User: The target is a helix-turn-helix type 11 domain-containing protein from Clostridiaceae: MSKIGISLKILNILLDENIHKTDEISEKVEIPKRIVRWYINGLLEAGMYIESFTGRYGGYVLKKEYCQNNVYKLLTSKSNIKNSAT

The starting binder is a nanobody: EVQLVESGGGLVQPGRSLTLSCAASGFTVSNYPHGWYRQAPGKQRELVAAIGNTGPAYADSVKGRFTISRDNAKNSIYLQMNSLRPEDTALYYCARFGPNGYPDEDAVWGQGTQVTVSS

Predicted starting complex, target first:
């Protein structure tokens, strides 16, 4: 999977603004835990605001209100696809 | 000198509420992020609620039922637990993180307070 594909999968997991553990993200995206942190750093550099509350029992939370841009909104526009026949 | 003391745990019936308190001494709570963790017997400790620079955040399992808050005048952190379930049974810990919410070498832990939800 491309680096941008992995980044968007992680961002999609974080869209509910709940605390998500590093182990959970690692499992769902199928990448090593240490690599998750590298992708989180990339999302931060892209203007997403993600807080980390622990190292060892680690969790990440996206705060949409504090993001520098609204790119994450493109991931929430899923309902229009099913009417593509017209 | 730096100390966190939890209180407010107890035995309650399913569907009831409890408020946990975490009294801080030796530092000002507003200068640090804080969290509530829980650990059930035989389980790993898990973060259920945190309050940091941008306000509260919750684990999915407790969102909508638990509310973390901070009272700077009382130098205290609270966890309001509503609609309690048997699976919420655990030893609950208050924790202070380092200023950047990073690693446990800067974390300060309380002794824990037991919450038991049983009919």
């Amino acid at each position: 999977m491309s680096k941008i594909g992995i980044s968007l999968k992680i961002l999609n997991i974080l869209l509910d603004e709940n605390i998500h553990k590093t182990d959970e993200i690692s499992e769902k995206v199928e990448i090593p835990k240490r690599i998750v942190r590298w992708y989180i750093n990339g999302l931060l550099e892209a203007g997403m605001y993600i807080e980390s509350f622990t190292g060892r029992y680690g969790g990440y939370v996206l705060k949409k209100e504090y993001c520098q841009n609204n790119v994450y909104k493109l991931l929430t526009s899923k309902s229009n696809i099913k009417n593509s026949a017209t | 000198e730096v100390q966190l003391v939890e209180s407010g745990g107890g035995l309650v019936q399913p569907g009831r509420s409890l408020t946990l308190s975490c009294a801080a001494s030796g530092f000002t709570v507003s200068n640090y992020p804080h969290g509530w963790y829980r650990q059930a017997p035989g389980k790993q400790r898990e973060l259920v609620a945190a309050i940091g620079n941008t306000g509260p955040a919750y684990a999915d399992s407790v969102k909508g039922r638990f509310t973390i808050s901070r009272d700077n005048a009382k130098n205290s952190i609270y966890l309001q637990m509503n609609s309690l379930r048997p699976e919420d049974t655990a030893l609950y810990y208050c924790a202070r993180f380092g200023p950047n919410g990073y690693p446990d070498e800067d974390a300060v832990w309380g002794q824990g307070t037991q919450v038991t939800v049983s009919s």

Where does it sit?

Reply: It covers a patch of strands and loops. The nanobody's CDR2 loop meets target Ile19, Tyr49, Glu51, Val61, Lys63 and Tyr66, its framework rests on Ile19, Phe53 and Tyr57, and CDR3 reaches Phe53 and Thr54. Numbering is sequential along each chain, not by an antibody scheme, and both chains have a Thr54 and a Lys63. All structures and outcomes here are computed predictions, with nothing measured in a lab.

User: What does swapping binder proline 56 to methionine do?

Reply: Pro56, in CDR2, hydrogen-bonds through its backbone to target Lys63. The variant ranks lower than the start. No reliable pose emerges, but proline's rigid ring may help shape the loop.

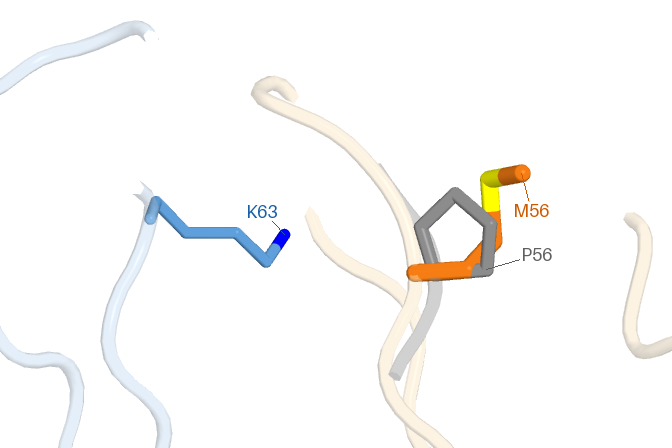
Proline 56 to methionine, overlaid on the earlier pose by target Lys63, with the old side chain gray, the new orange and target residues blue. Here and below, any dashes link polar atoms that lie close in one sampled model; a bond that most other predictions lack is treated as absent in the text.

User: And tyrosine 58 to phenylalanine with aspartate 104 to glutamate?

Reply: Tyr58, in CDR2, pairs backbones with target Ile19, while Asp104, in CDR3, has no lasting contact. The ranking is about level, so the start remains the running best. The new pose is uncertain, though a backbone bond would not need tyrosine's hydroxyl.

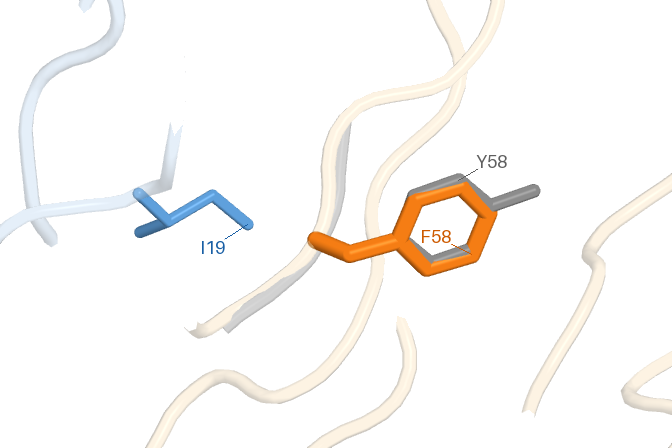
Tyrosine 58 to phenylalanine beside target Ile19.

User: What about threonine 54 to asparagine?

Reply: Binder Thr54, in CDR2, nestles against target Tyr49, Glu51 and Tyr66 and hydrogen-bonds to Glu51 and Lys63. The swap is predicted to diminish binding. The new contacts are unclear; asparagine is also polar, but may fit less well than the compact, branched threonine.

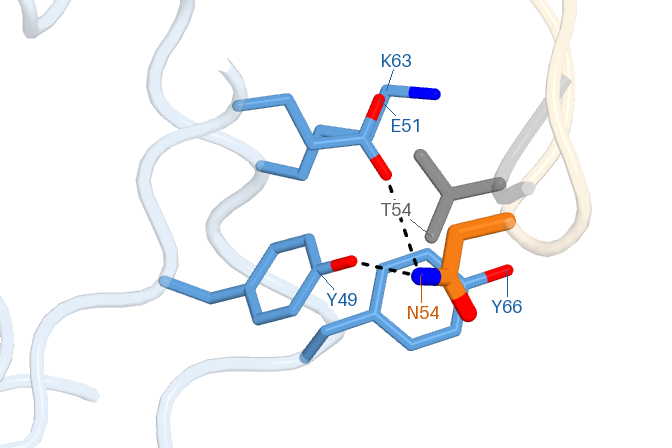
Threonine 54 to asparagine among target Tyr49, Glu51, Lys63 and Tyr66.

User: How about isoleucine 51 to tryptophan, glycine 55 to alanine and tyrosine 102 to valine?

Reply: In CDR2, Ile51 has no regular partner and Gly55 grazes target Lys63. In CDR3, Tyr102 brushes target Arg37. The modelled interaction gets weaker. Extra bulk might distort CDR2, but three swaps and no trustworthy pose leave the cause open.

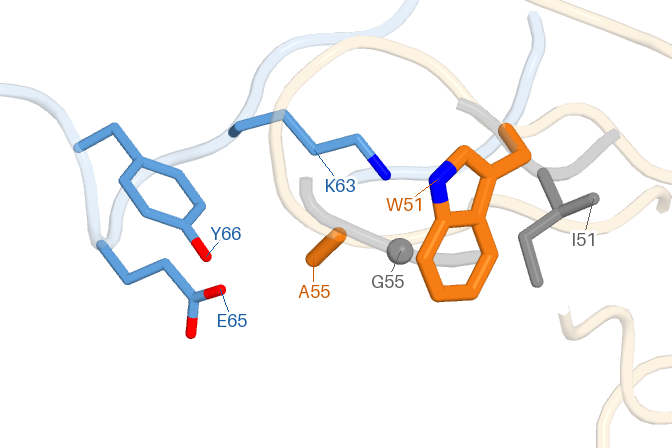
Glycine 55 to alanine and isoleucine 51 to tryptophan, with target Lys63, Glu65 and Tyr66.

User: Threonine 54 to histidine, glycine 55 to valine and phenylalanine 97 to aspartate?

Reply: Binder Thr54 and Gly55 lie by target Lys63, and Phe97, in CDR3, leans on target Phe53 and Thr54. This set ranks lower and cannot be placed with confidence. Lost aromatic packing or a less flexible CDR2 could each contribute.

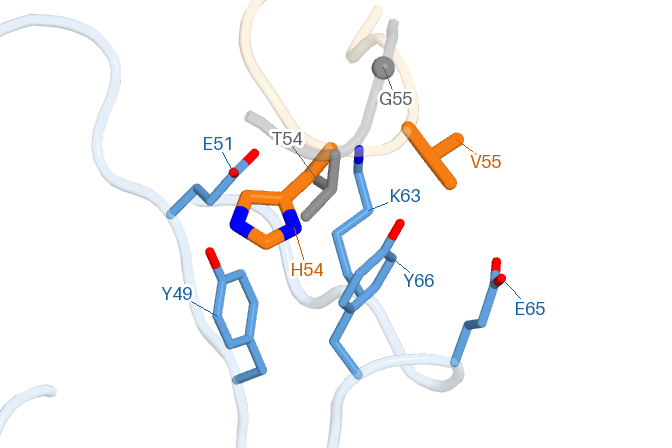
Threonine 54 to histidine and glycine 55 to valine, overlaid on the earlier pose by target Tyr49, Glu51, Lys63, Glu65 and Tyr66.

User: What comes of tyrosine 58 to arginine with phenylalanine 97 to tyrosine?

Reply: Tyr58 holds the backbone of target Ile19, and Phe97 meets target Phe53 and Thr54. Together the swaps are predicted to diminish binding. With no dependable pose, contacts cannot tell whether the added charge or the added hydroxyl matters.

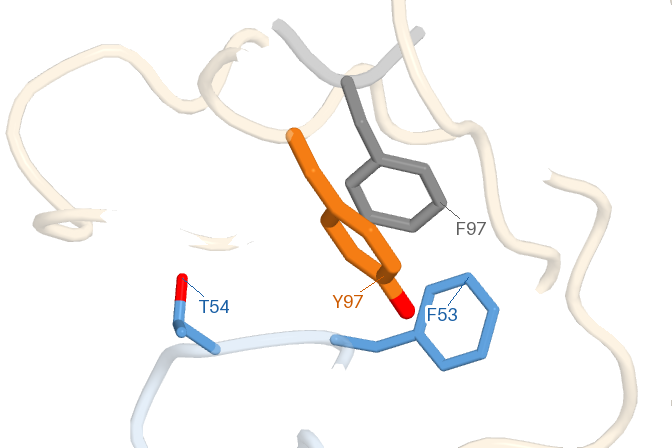
Phenylalanine 97 to tyrosine near target Phe53 and Thr54.

User: And alanine 59 to isoleucine?

Reply: Ala59, in CDR2, only just reaches target Ile19. This step ranks higher and becomes the running best. Ile59 now presses against Ile19, and the backbone of binder Asn53 gains a hydrogen bond to target Glu51. The larger hydrophobic side chain probably fills space that alanine's methyl leaves open.

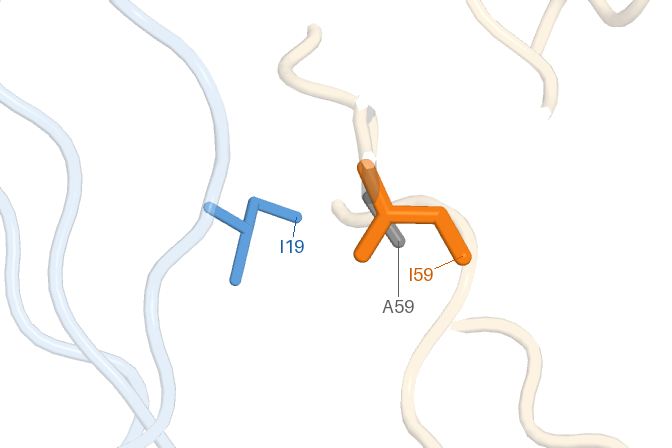
Alanine 59 to isoleucine beside target Ile19.

User: What about glycine 52 to alanine with proline 103 to asparagine?

Reply: Gly52, in CDR2, skims target Glu51, and Pro103, in CDR3, rests on target Arg37. The modelled interaction gets much stronger, and both swaps carry forward.

Ala52 has no stable contact, and Asn103 only brushes target Thr54 and Gly55. Elsewhere, binder Tyr102 settles on target Ser52. Target Lys63 gains packing from binder Thr54 and a backbone bond from binder Gly55, while the backbone bonds of binder Asn53 and Thr54 go. Removing proline may let CDR3 rearrange, though neither swap is tested alone.

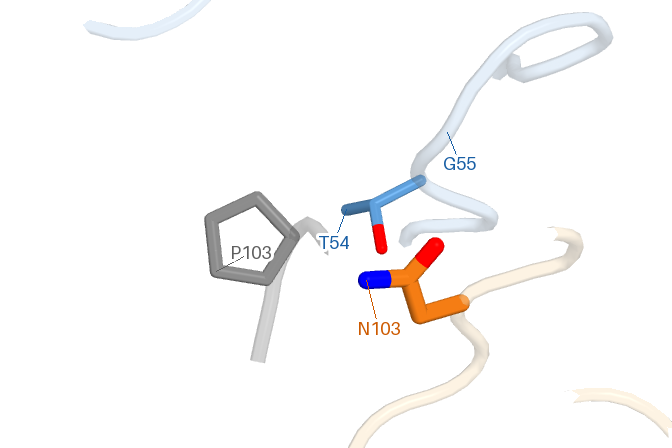
Proline 103 to asparagine by target Thr54 and Gly55, with the old binder overlaid on the new pose.

User: Proline 33 to lysine, alanine 52 to glycine and tyrosine 58 to phenylalanine?

Reply: Neither Pro33, in CDR1, nor Ala52 steadily touches the target, and Tyr58 pairs with target Ile19. The trio is predicted to boost binding and becomes the running best.

Phe58 keeps the backbone pairing, while Lys33 and Gly52 have no lasting partners. Binder Thr54 gains packing on target Glu51 and recovers its backbone bond to Lys63, and binder Tyr102 leaves target Ser52. The benefit seems indirect. Ala52 appears dispensable, which hints that Asn103 matters more in the previous step.

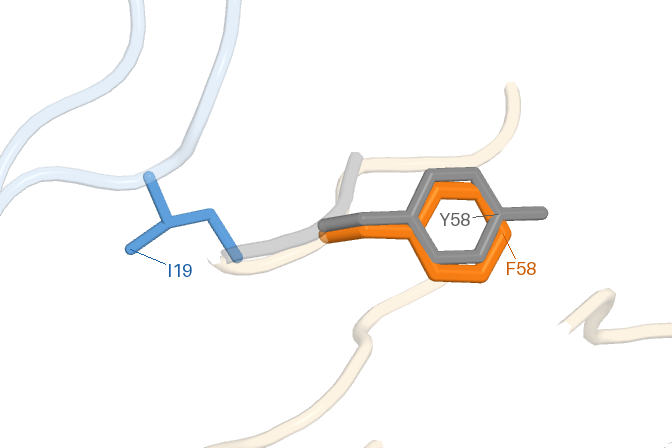
Tyrosine 58 to phenylalanine next to target Ile19.

User: How do asparagine 53 to glycine, isoleucine 59 to leucine and aspartate 104 to isoleucine fare?

Reply: Asn53, in CDR2, grazes target Tyr66, and Ile59 sits on target Ile19. By now Asp104 grips a target loop, pairing backbones with Thr54, lying against Gly55 and Tyr57, and hydrogen-bonding to the backbone of Arg56 and Tyr57. The variant ranks far lower.

The binder shifts: Leu59 meets target Tyr66, Ile104 moves to target Glu51, Ser52 and Phe53, and Gly53 holds nothing. A salt bridge from binder Glu46 to target Lys21 also breaks. Isoleucine's side chain cannot hydrogen-bond as aspartate's does, which may explain part of the drop.

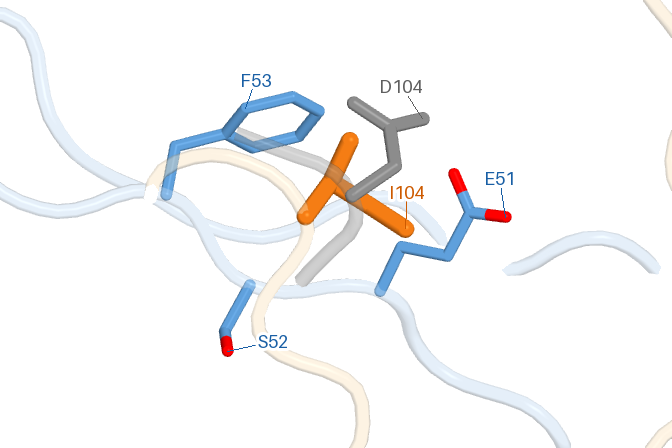
Aspartate 104 to isoleucine by target Glu51, Ser52 and Phe53, with the old binder overlaid on the new pose.

User: And serine 30 to glutamate, threonine 54 to tyrosine and asparagine 103 to tyrosine?

Reply: Ser30, in CDR1, has no regular contact. Binder Thr54 sits among target Tyr49, Glu51, Lys63 and Tyr66, and Asn103 skims target Thr54 and Gly55. The modelled interaction gets far weaker.

Tyr54 keeps those neighbours but loses threonine's side-chain hydrogen bonds, while Glu30 and Tyr103 touch little or nothing. The pose moves and the salt bridge to target Lys21 is lost, perhaps because one or both rings are too bulky.

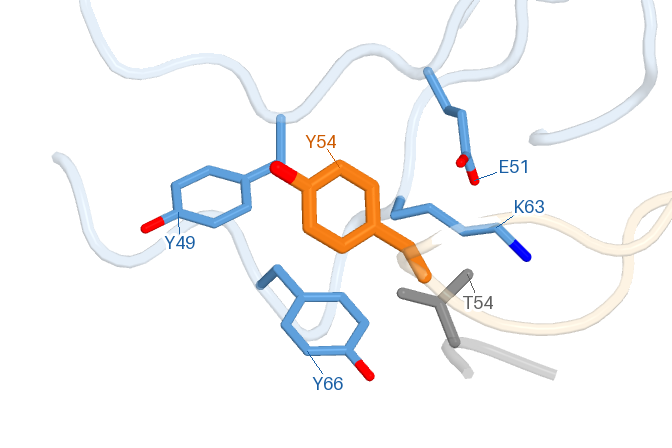
Threonine 54 to tyrosine among target Tyr49, Glu51, Lys63 and Tyr66.

User: What about just threonine 54 to glutamate?

Reply: Threonine's hydroxyl bonds to target Glu51 and Lys63. Predicted binding is essentially unchanged, so the running best stays. Glu54 loses those bonds and puts negative charge near Glu51, yet keeps the packing on target Tyr49 and Tyr66 and the backbone bond to Lys63. Those may be enough here.

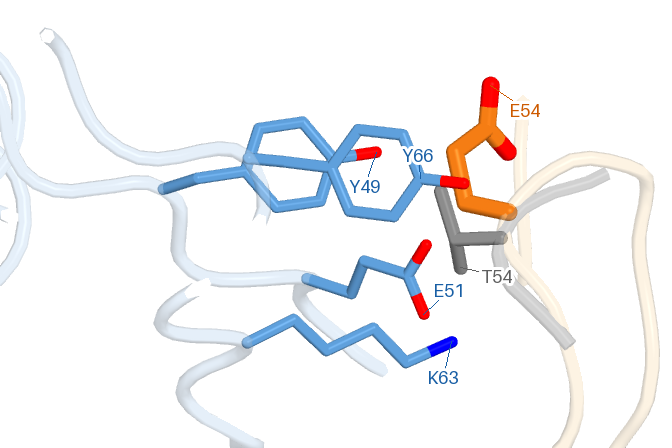
Threonine 54 to glutamate with target Tyr49, Glu51, Lys63 and Tyr66.

User: Threonine 54 to histidine, phenylalanine 97 to aspartate and asparagine 103 to aspartate?

Reply: Binder Thr54 has the same partners, Phe97 no longer has a steady one, and Asn103 brushes target Thr54 and Gly55. This step ranks lower.

His54 rests on target Tyr49 and Tyr66. Asp97 hydrogen-bonds to target Thr54, which Asp103 hardly reaches. The binder shifts, its Gln44 leaving target Tyr57 and its Tyr102 leaving target Glu51. The added negative charges may unsettle CDR3.

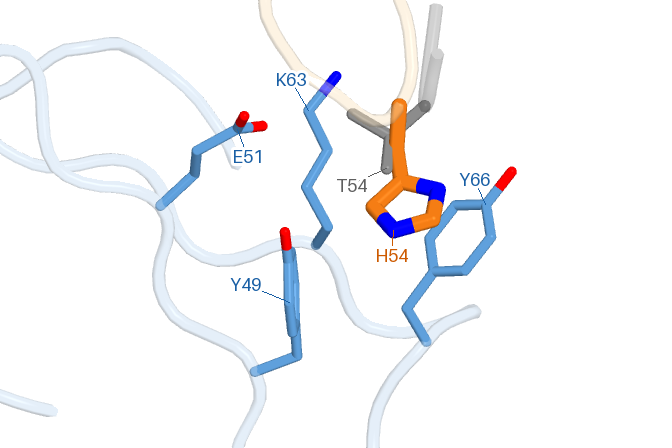
Threonine 54 to histidine among target Tyr49, Glu51, Lys63 and Tyr66.

User: And threonine 54 to histidine alone?

Reply: Threonine again starts against target Tyr49, Glu51, Lys63 and Tyr66. The ranking holds about steady, and threonine stays. His54 lies against both tyrosines, hydrogen-bonds to Tyr49 and keeps the backbone bond to Lys63. That points to one or both aspartates as the previous step's problem.

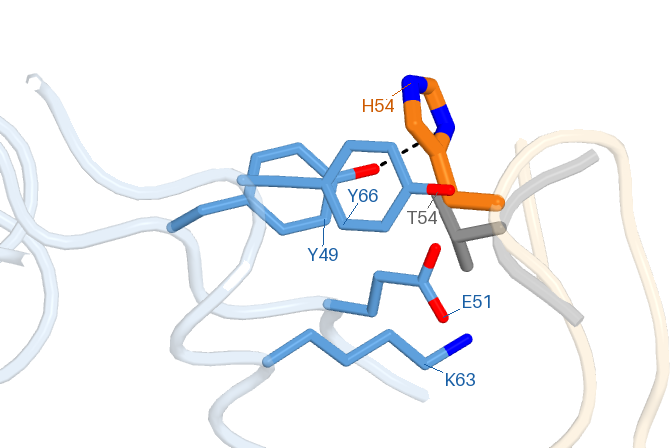
Threonine 54 to histidine beside target Tyr49, Glu51, Lys63 and Tyr66.

User: What does threonine 54 to tryptophan with aspartate 104 to glutamate do?

Reply: Binder Thr54 occupies that same niche, and Asp104 holds the target loop from Thr54 to Tyr57. The pair is predicted to diminish binding sharply.

Trp54 reaches further, to target Phe53 and Val61, and Glu104 keeps the loop's hydrogen bonds. However, binder Tyr37, Gly55 and Ala57 lose their holds on target Tyr57, Lys63 and Val61, respectively. The larger residues may prop the surfaces apart. Tryptophan is the likelier cause, though Glu104's earlier neutral showing comes from a design where that position starts unengaged.

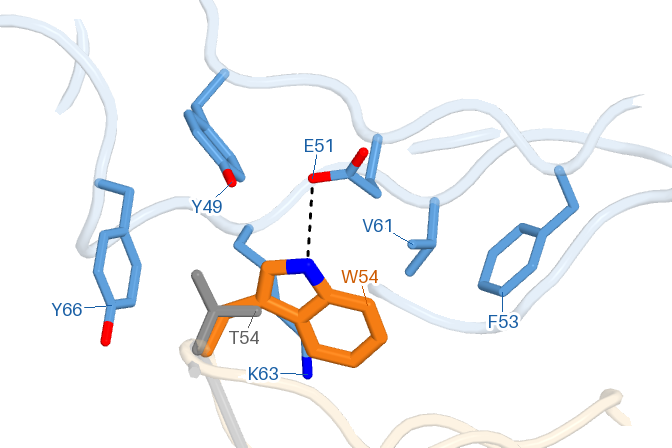
Threonine 54 to tryptophan with target Tyr49, Glu51, Phe53, Val61, Lys63 and Tyr66.

User: How about tyrosine 102 to glycine with aspartate 104 to threonine?

Reply: Tyr102 lies on target Glu51 and Phe53, Asp104 bonds to target Arg56 and Tyr57, and both pair backbones with target Thr54. The modelled interaction gets weaker. Gly102 merely grazes target Thr54 and Thr104 has no lasting contact, so CDR3 probably loses its anchorage, though each swap's share is unknown.

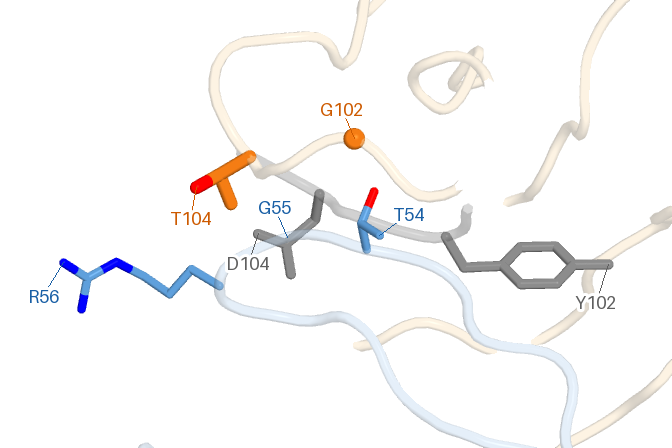
Aspartate 104 to threonine and tyrosine 102 to glycine by target Thr54, Gly55 and Arg56, with the old binder overlaid on the new pose.

User: Which design ranks highest overall?

Reply: The one carrying Lys33, Phe58, Ile59 and Asn103, which ranks far higher than the start and has a confidently predicted interface: EVQLVESGGGLVQPGRSLTLSCAASGFTVSNYKHGWYRQAPGKQRELVAAIGNTGPAFIDSVKGRFTISRDNAKNSIYLQMNSLRPEDTALYYCARFGPNGYNDEDAVWGQGTQVTVSS

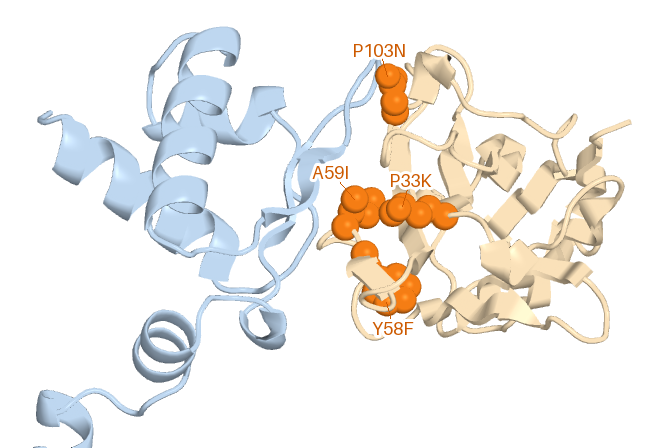
The whole final complex, target pale blue and binder pale orange, with side chains that differ from the start as orange spheres.

User: What does this target want from a binder?

Reply: The predictions favor hydrophobic cover for target Ile19, Phe53 and Val61, supplied by binder Leu47, Ala50, Ala57 and Ile59, with isoleucine preferred to alanine at 59. Either tyrosine or phenylalanine at 58 provides the backbone pairing with target Ile19.

At binder position 54, they favor threonine against target Tyr49, Glu51, Lys63 and Tyr66, followed by Gly55 and Pro56. Histidine and glutamate are tolerated at 54 in the best design. In CDR3, they favor an aromatic Tyr102 and a short, hydrogen-bonding Asp104 along the target's Thr54 to Tyr57 loop, with Asn103 between them. The framework contributes too: Tyr37, Gln44 and Arg45 surround target Tyr57, Glu46 pairs with target Lys21, and Asp60 and Lys63 bond to target Asn18.

The single swaps to avoid are methionine at 56 and asparagine at 54, both judged on the starting design. Evidence from combined swaps also argues against tyrosine or tryptophan at 54, added acids at 97 and 103, and stripping away the contacts of Tyr102 and Asp104.